Side-chain swaps in a minibinder against a LuxR-type helix-turn-helix protein

The starting design is a 73-residue helical minibinder that lays its first helix across the target, with a little support from its third. The target is an HTH luxR-type domain-containing protein from Actinomycetes, and the sequence used may be just one domain of it.

Target sequence: MRPRHHDPLARLTPREREVLESMAQGLTNQAIAAALTVSERAVEKHIGNIFTKLDLPPSDTHHRRVSAVLRLKG

Starting binder: SPEEAARRELDRAGGRATKLAVEFVELKKRGELSPSEARSIIRKLNEAADRMKTPESREVLRSQARFLERLAQ

Folding the sequences together gives this model.
């Protein structure tokens, strides 16, 4: 285990972290909702909160999902 | 409905794009991303885009391929 004195993910709730980890596996929002026994709208809300907490700006391309996941892997 | 099918397709495209991008970057971080592996991952994104029925789903995958192409240069 590595020491982590810089943790960009510290602002995420445990549920948001679970959602981000599922995104990293390539799960669809539908699959994440099923796995966590929540609605797809709840998953979408968690993903929006994740983007906000990681300061990921809006983009014309679909990079925010990937950028968030790379923060987890970082 | 056509709207629901398009939404499901877009969700699948997003998941696929994310998984392949993670594979690419993790290999790169470990120093294990050869040029042929980079090309293979980029090819998979474009092949997945070719199978999509809607322009929006295709663009999700193609934009990801273009981004990884830039990282590979």

Near the start of helix 1, binder R8 rests on target Q30 and forms a salt bridge with target E40. Binder D11 sits against target T28 and N29 and hydrogen-bonds to the backbone of N29 and Q30, despite the nearby negative charge of E40. Further along, binder T18 hydrogen-bonds to target R65, while binder T18, A21, V22 and V25 cover a hydrophobic strip formed by target V66, V69 and L70. Binder E26 pairs with target K73, and F67 on binder helix 3 leans on target H63.

All structures and effects on binding here are computed predictions, not measurements. Each round alters the parent, meaning the best binder so far, and is compared with it.

Round 1 tries F67Y, adding a hydroxyl to the helix 3 ring that lies against target H63. The modelled interface is essentially unchanged, and F67 stays. Tyrosine meets the same histidine, which suggests that the ring makes the contact and the hydroxyl adds little.

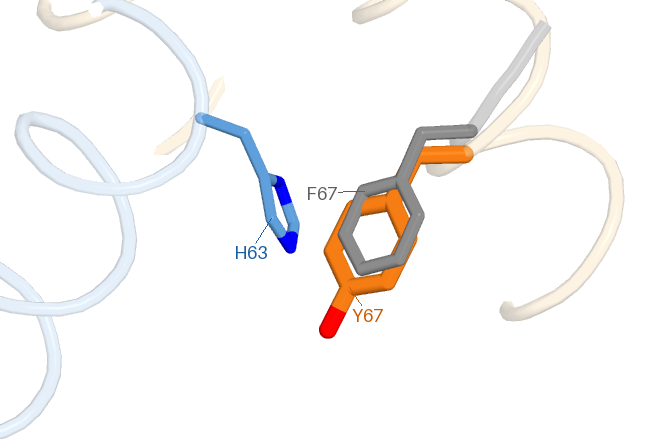
F67Y beside target H63, with the old side chain in gray, the new one in orange and the target in blue. Throughout, dashed lines are the polar contacts of just the one model drawn; the description keeps to bonds found in a majority of the models.

Round 2 combines G15I+A21Y on helix 1. G15 grazes target G26 and L27, and A21 sits against target V66. The modelled interface deteriorates sharply. The binder can no longer be placed reliably, so there are no new contacts to read. These small residues probably let the helix approach closely, although either swap alone could be responsible.

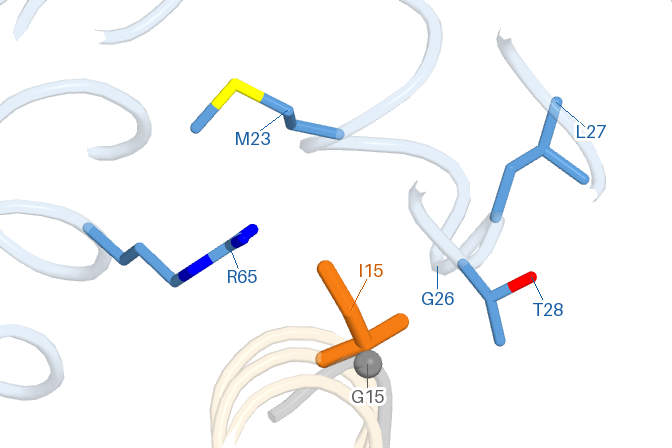
G15I with target M23, G26, L27, T28 and R65.

Round 3 makes E26Y, replacing the glutamate that lies along target K73 and pairs with its charge. The modelled interface deteriorates. Y26 finds no lasting partner, and binder F67 also loses target H63. The ring seems a poor fit beside the lysine, and the loss on helix 3 hints at a shift of the whole binder.

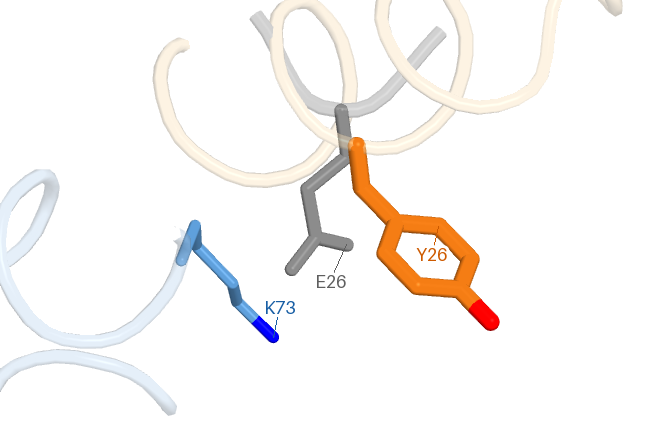
E26Y beside target K73.

In round 4, T18W puts the largest side chain in the middle of helix 1, where threonine hydrogen-bonds to target R65 and touches V69. A large deterioration of the modelled interface follows, with no dependable bound arrangement. The likely cause is too little room for an indole between the helix and the target.

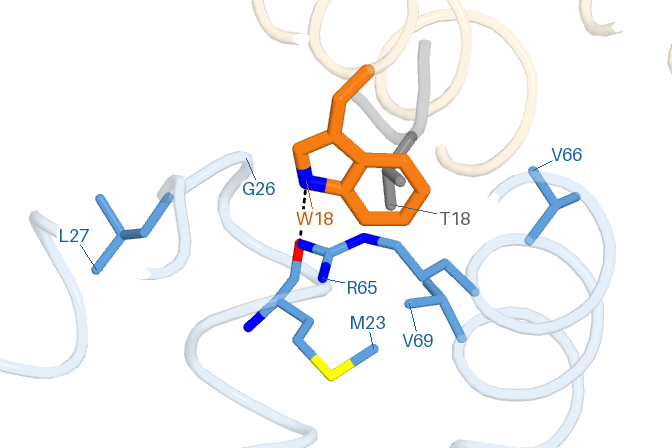
T18W among target M23, G26, L27, R65, V66 and V69.

Round 5 pairs D11E+R12M. D11 hydrogen-bonds to the backbone of target N29 and Q30, while R12 only brushes target T28. The modelled interface deteriorates severely, and the binder's placement becomes uncertain. Glutamate keeps the charge but adds a methylene, which may spoil the geometry of those backbone bonds. A contribution from R12M cannot be excluded.

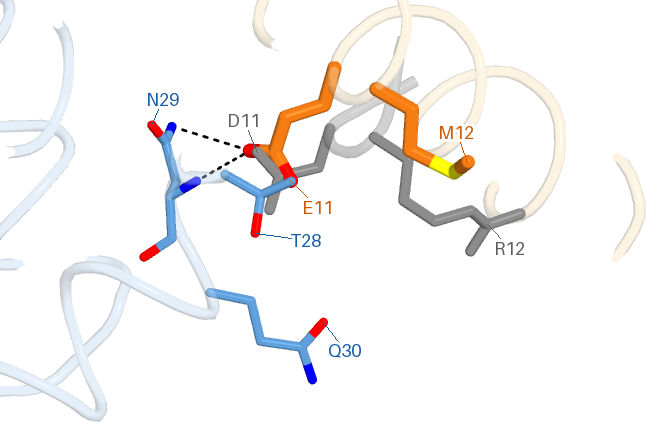
D11E+R12M with target T28, N29 and Q30.

Round 6 tests Q64Y on helix 3, where glutamine skims target H62, H63 and V66. The modelled interface deteriorates. Y64 presses against all of them and hydrogen-bonds to the H62 backbone, but the salt bridge between binder E26 and target K73 disappears. Accommodating the ring may disturb the fit elsewhere, so richer local contact need not help the whole.

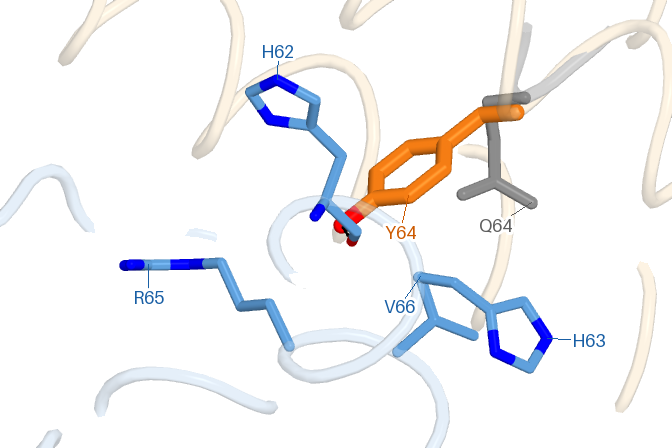
Q64Y with target H62, H63, R65 and V66.

Round 7 brings G14Q+E26V to helix 1. G14 lies just within reach of target R65, and E26 holds its salt bridge to target K73. The modelled interface stays level, and neither swap is kept. Q14 now rests on target R65, and V26 still touches target K73 without a charge pair. The salt bridge may be dispensable if contact remains, or a gain at one site may hide a loss at the other.

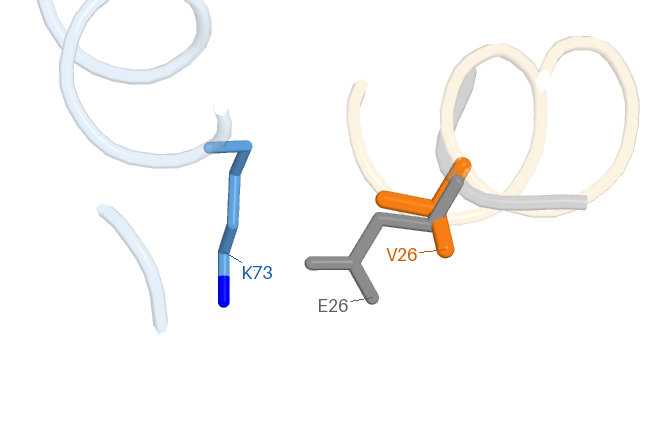
E26V beside target K73.

Round 8 is K19R, at a helix 1 position that makes glancing contact with target loop residues Q25 and G26. There is no appreciable change in the modelled interface, so K19 remains. Arginine is just as peripheral, consistent with one long, positive side chain standing in for another at the rim.

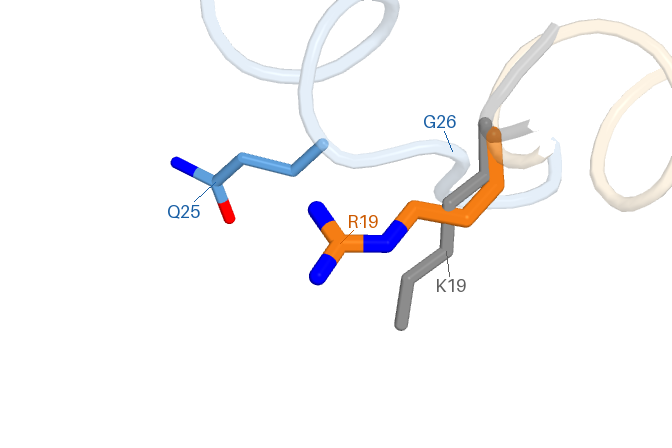
K19R near target Q25 and G26.

Round 9 makes R8M, exchanging the arginine that lies on target Q30 and pairs with E40 for an uncharged chain. The modelled interface deteriorates markedly. M8 only skims target Q30, and the salt bridge is gone. The positive charge may matter both for attracting target E40 and for easing its repulsion of binder D11.

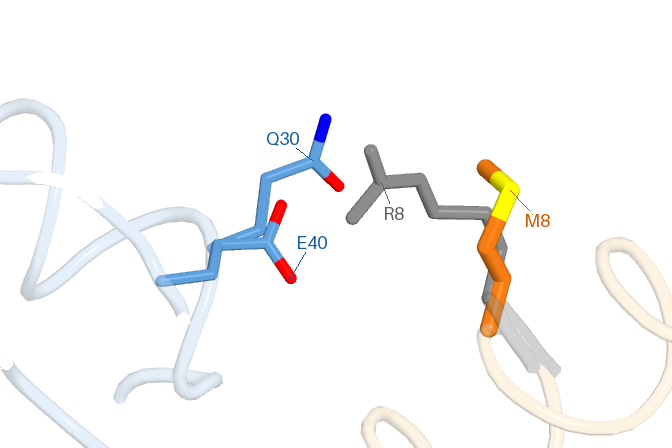
R8M with target Q30 and E40.

Round 10 tries G14S alone, at the glycine that lightly touches target R65. The modelled interface improves, and this variant becomes the parent. S14 touches R65 just as lightly, so the contacts do not explain the gain. One possibility is that replacing a flexible glycine steadies helix 1.

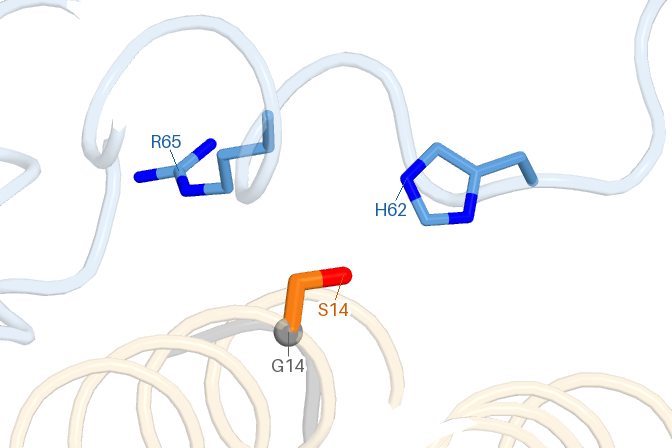
G14S near target H62 and R65.

Round 11 joins R8S+V60A. In this parent R8 only grazes target Q30, and V60 on helix 3 has no regular contact with the target. The modelled interface deteriorates steeply. Neither new residue engages the target, although binder R12 settles onto target T28. Given R8M, loss of the arginine is the likelier cause, but its contact here is faint and V60A could affect the binder's own packing.

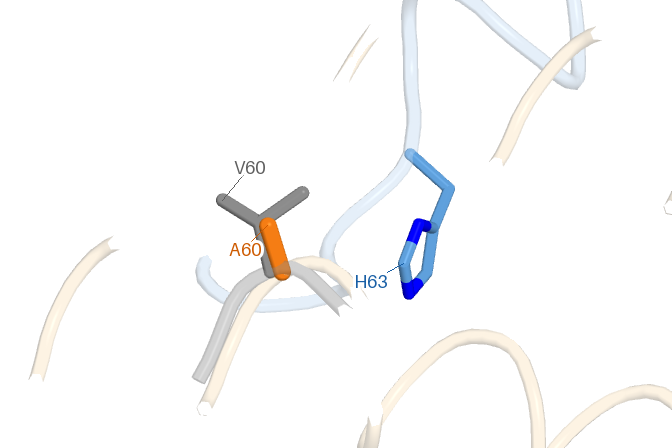
V60A with target H63.

Round 12 introduces V25H toward the far end of helix 1, where valine sits against target L70. The modelled interface improves, and H25 is carried forward alongside S14. Histidine keeps the L70 contact, while binder V22 comes away from target V69. A flat, partly polar ring may suit this edge of the hydrophobic strip, but no new contact accounts for the result.

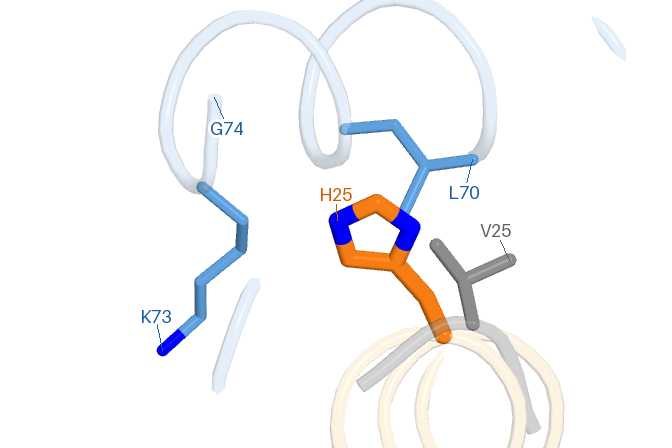
V25H with target L70, K73 and G74.

Round 13 tests D11V. The aspartate lies against target T28 and N29 and bonds to the backbone of N29 and Q30, close to the like-charged E40. The modelled interface deteriorates drastically, leaving no trustworthy placement. Valine removes the charge repulsion but its side chain cannot accept hydrogen bonds, which suggests that the backbone bonds are worth much more than the repulsion costs.

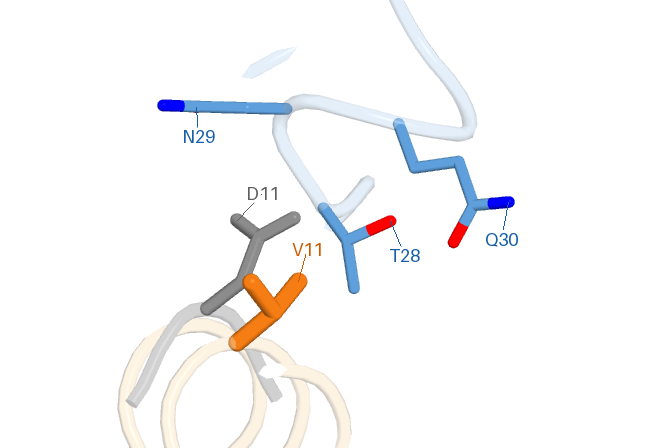
D11V with target T28, N29 and Q30.

Round 14 makes T18Q, lengthening a residue that in this parent rests on target V69. The modelled interface deteriorates heavily. Yet Q18 hydrogen-bonds to target R65 and the M23 backbone and lies against R65, V66 and V69, while binder V22 gains target V69 and K73. These contacts do not explain the loss. As with tryptophan, size may be the trouble, perhaps with an added cost for burying an amide.

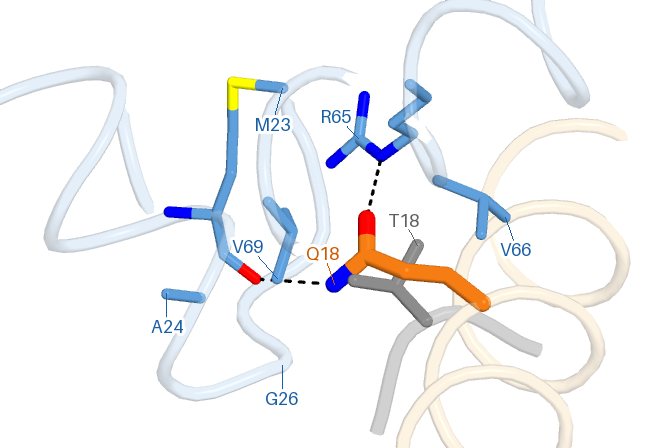
T18Q among target M23, A24, G26, R65, V66 and V69.

Round 15 tries R8W, in a parent whose arginine again lies on target Q30 and pairs with E40. The modelled interface deteriorates. W8 makes only marginal contact with target E40. As with methionine, neutral bulk appears unable to replace a flexible, positive side chain.

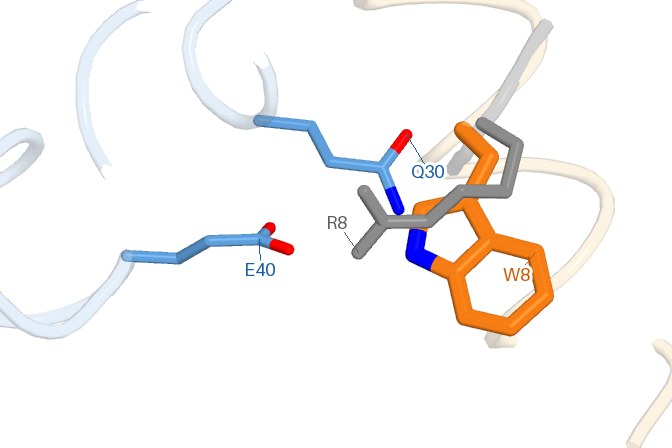
R8W with target Q30 and E40.

Round 16 combines S14D+Q64R. S14 on helix 1 brushes target R65, and Q64 on helix 3 brushes target H63 and V66. The modelled interface improves, and both swaps enter the parent. D14 hydrogen-bonds to target H62 and lies against H62 and R65, while R64 hydrogen-bonds to target H63 and rests on V66. Binder L10 also meets target H62. Aspartate plausibly suits the basic surroundings, and arginine may bend into a site that fitted the rigid tyrosine less well. The gain cannot be assigned to either swap alone.

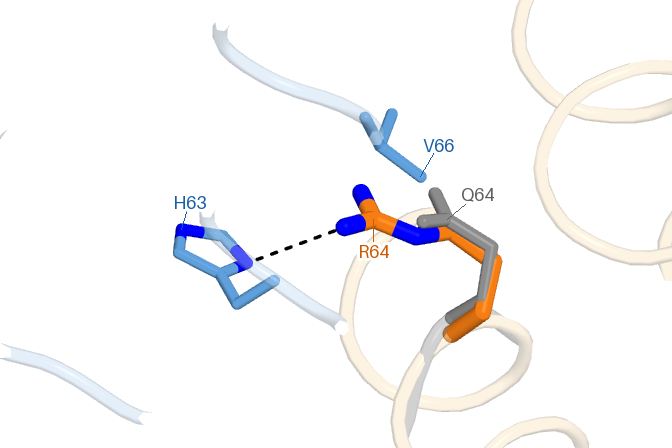
Q64R with target H63 and V66.

Round 17 tests T18V, trading a hydroxyl for a methyl on the residue against target V69. The modelled interface holds steady, and T18 is retained. V18 nestles among target A24, G26, R65, V66 and V69. Set beside tryptophan and glutamine, this suggests that a compact, branched shape matters more here than the hydroxyl.

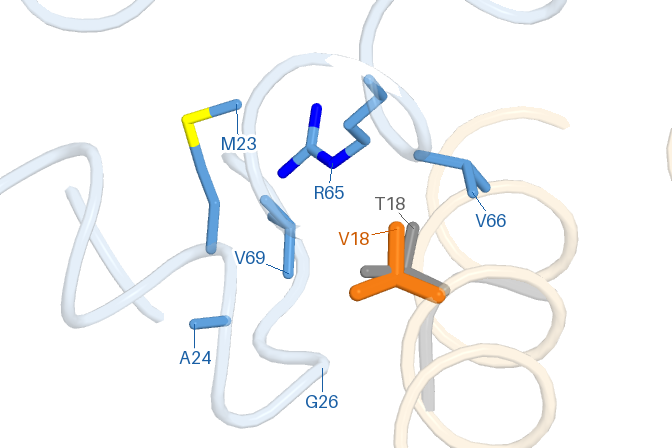
T18V among target M23, A24, G26, R65, V66 and V69.

Round 18 pairs R8T+D11T. In this parent R8 only skims target Q30, while D11 keeps its bonds to the backbone of target N29 and Q30. The modelled interface deteriorates greatly, and no reliable complex emerges. Threonine probably supplies neither the reach and charge of arginine nor the bonding geometry of a carboxylate, though the two effects are not separated.

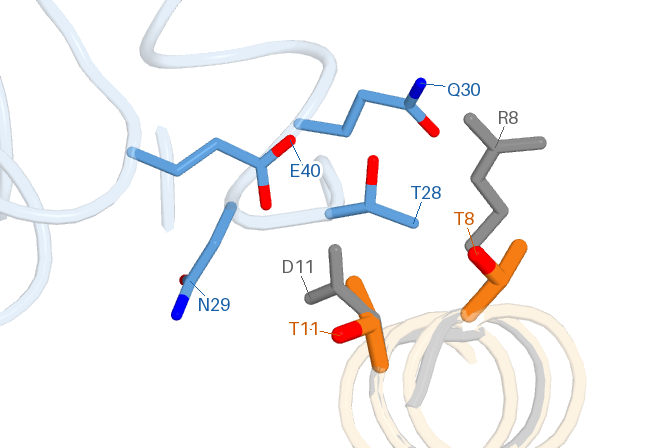
R8T+D11T laid onto the parent's pose, with target T28, N29, Q30 and E40.

The best design overall comes from round 16 and differs from the start by G14D+V25H+Q64R, with position 14 having passed through serine.

Final binder: SPEEAARRELDRADGRATKLAVEFHELKKRGELSPSEARSIIRKLNEAADRMKTPESREVLRSRARFLERLAQ

Its modelled interface is confidently predicted and greatly improved over the start. Unchanged binder residues also take part: K29 hydrogen-bonds to the backbone of target K73, and V60 joins L10 against target H62.

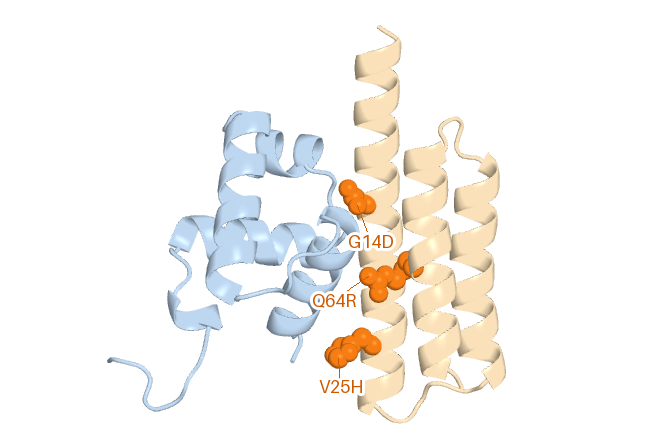
The final complex, with the target in pale blue, the binder in pale orange and the side chains that differ from the start as orange spheres.

For this target, the predictions favor a closely seated helix anchored by aspartate at binder position 11, which bonds to the backbone of target N29 and Q30. They also favor arginine at position 8, even though its salt bridge to target E40 comes and goes. Every variant that replaces either residue fares worse. In the middle of the helix they favor compact side chains: threonine or valine at 18 against target V69 and, on the evidence of a paired swap, small residues at 15 and 21.

Around that core, the predictions favor histidine at binder position 25 against target L70, and aspartate at 14 together with arginine at 64 to engage target H62, H63, R65 and V66. Conservative swaps at binder positions 19 and 67 make little difference. The changes to avoid are long or bulky residues at 18, added bulk at 15 and 21 together, tyrosine at 26 or 64, and loss of binder R8 or D11.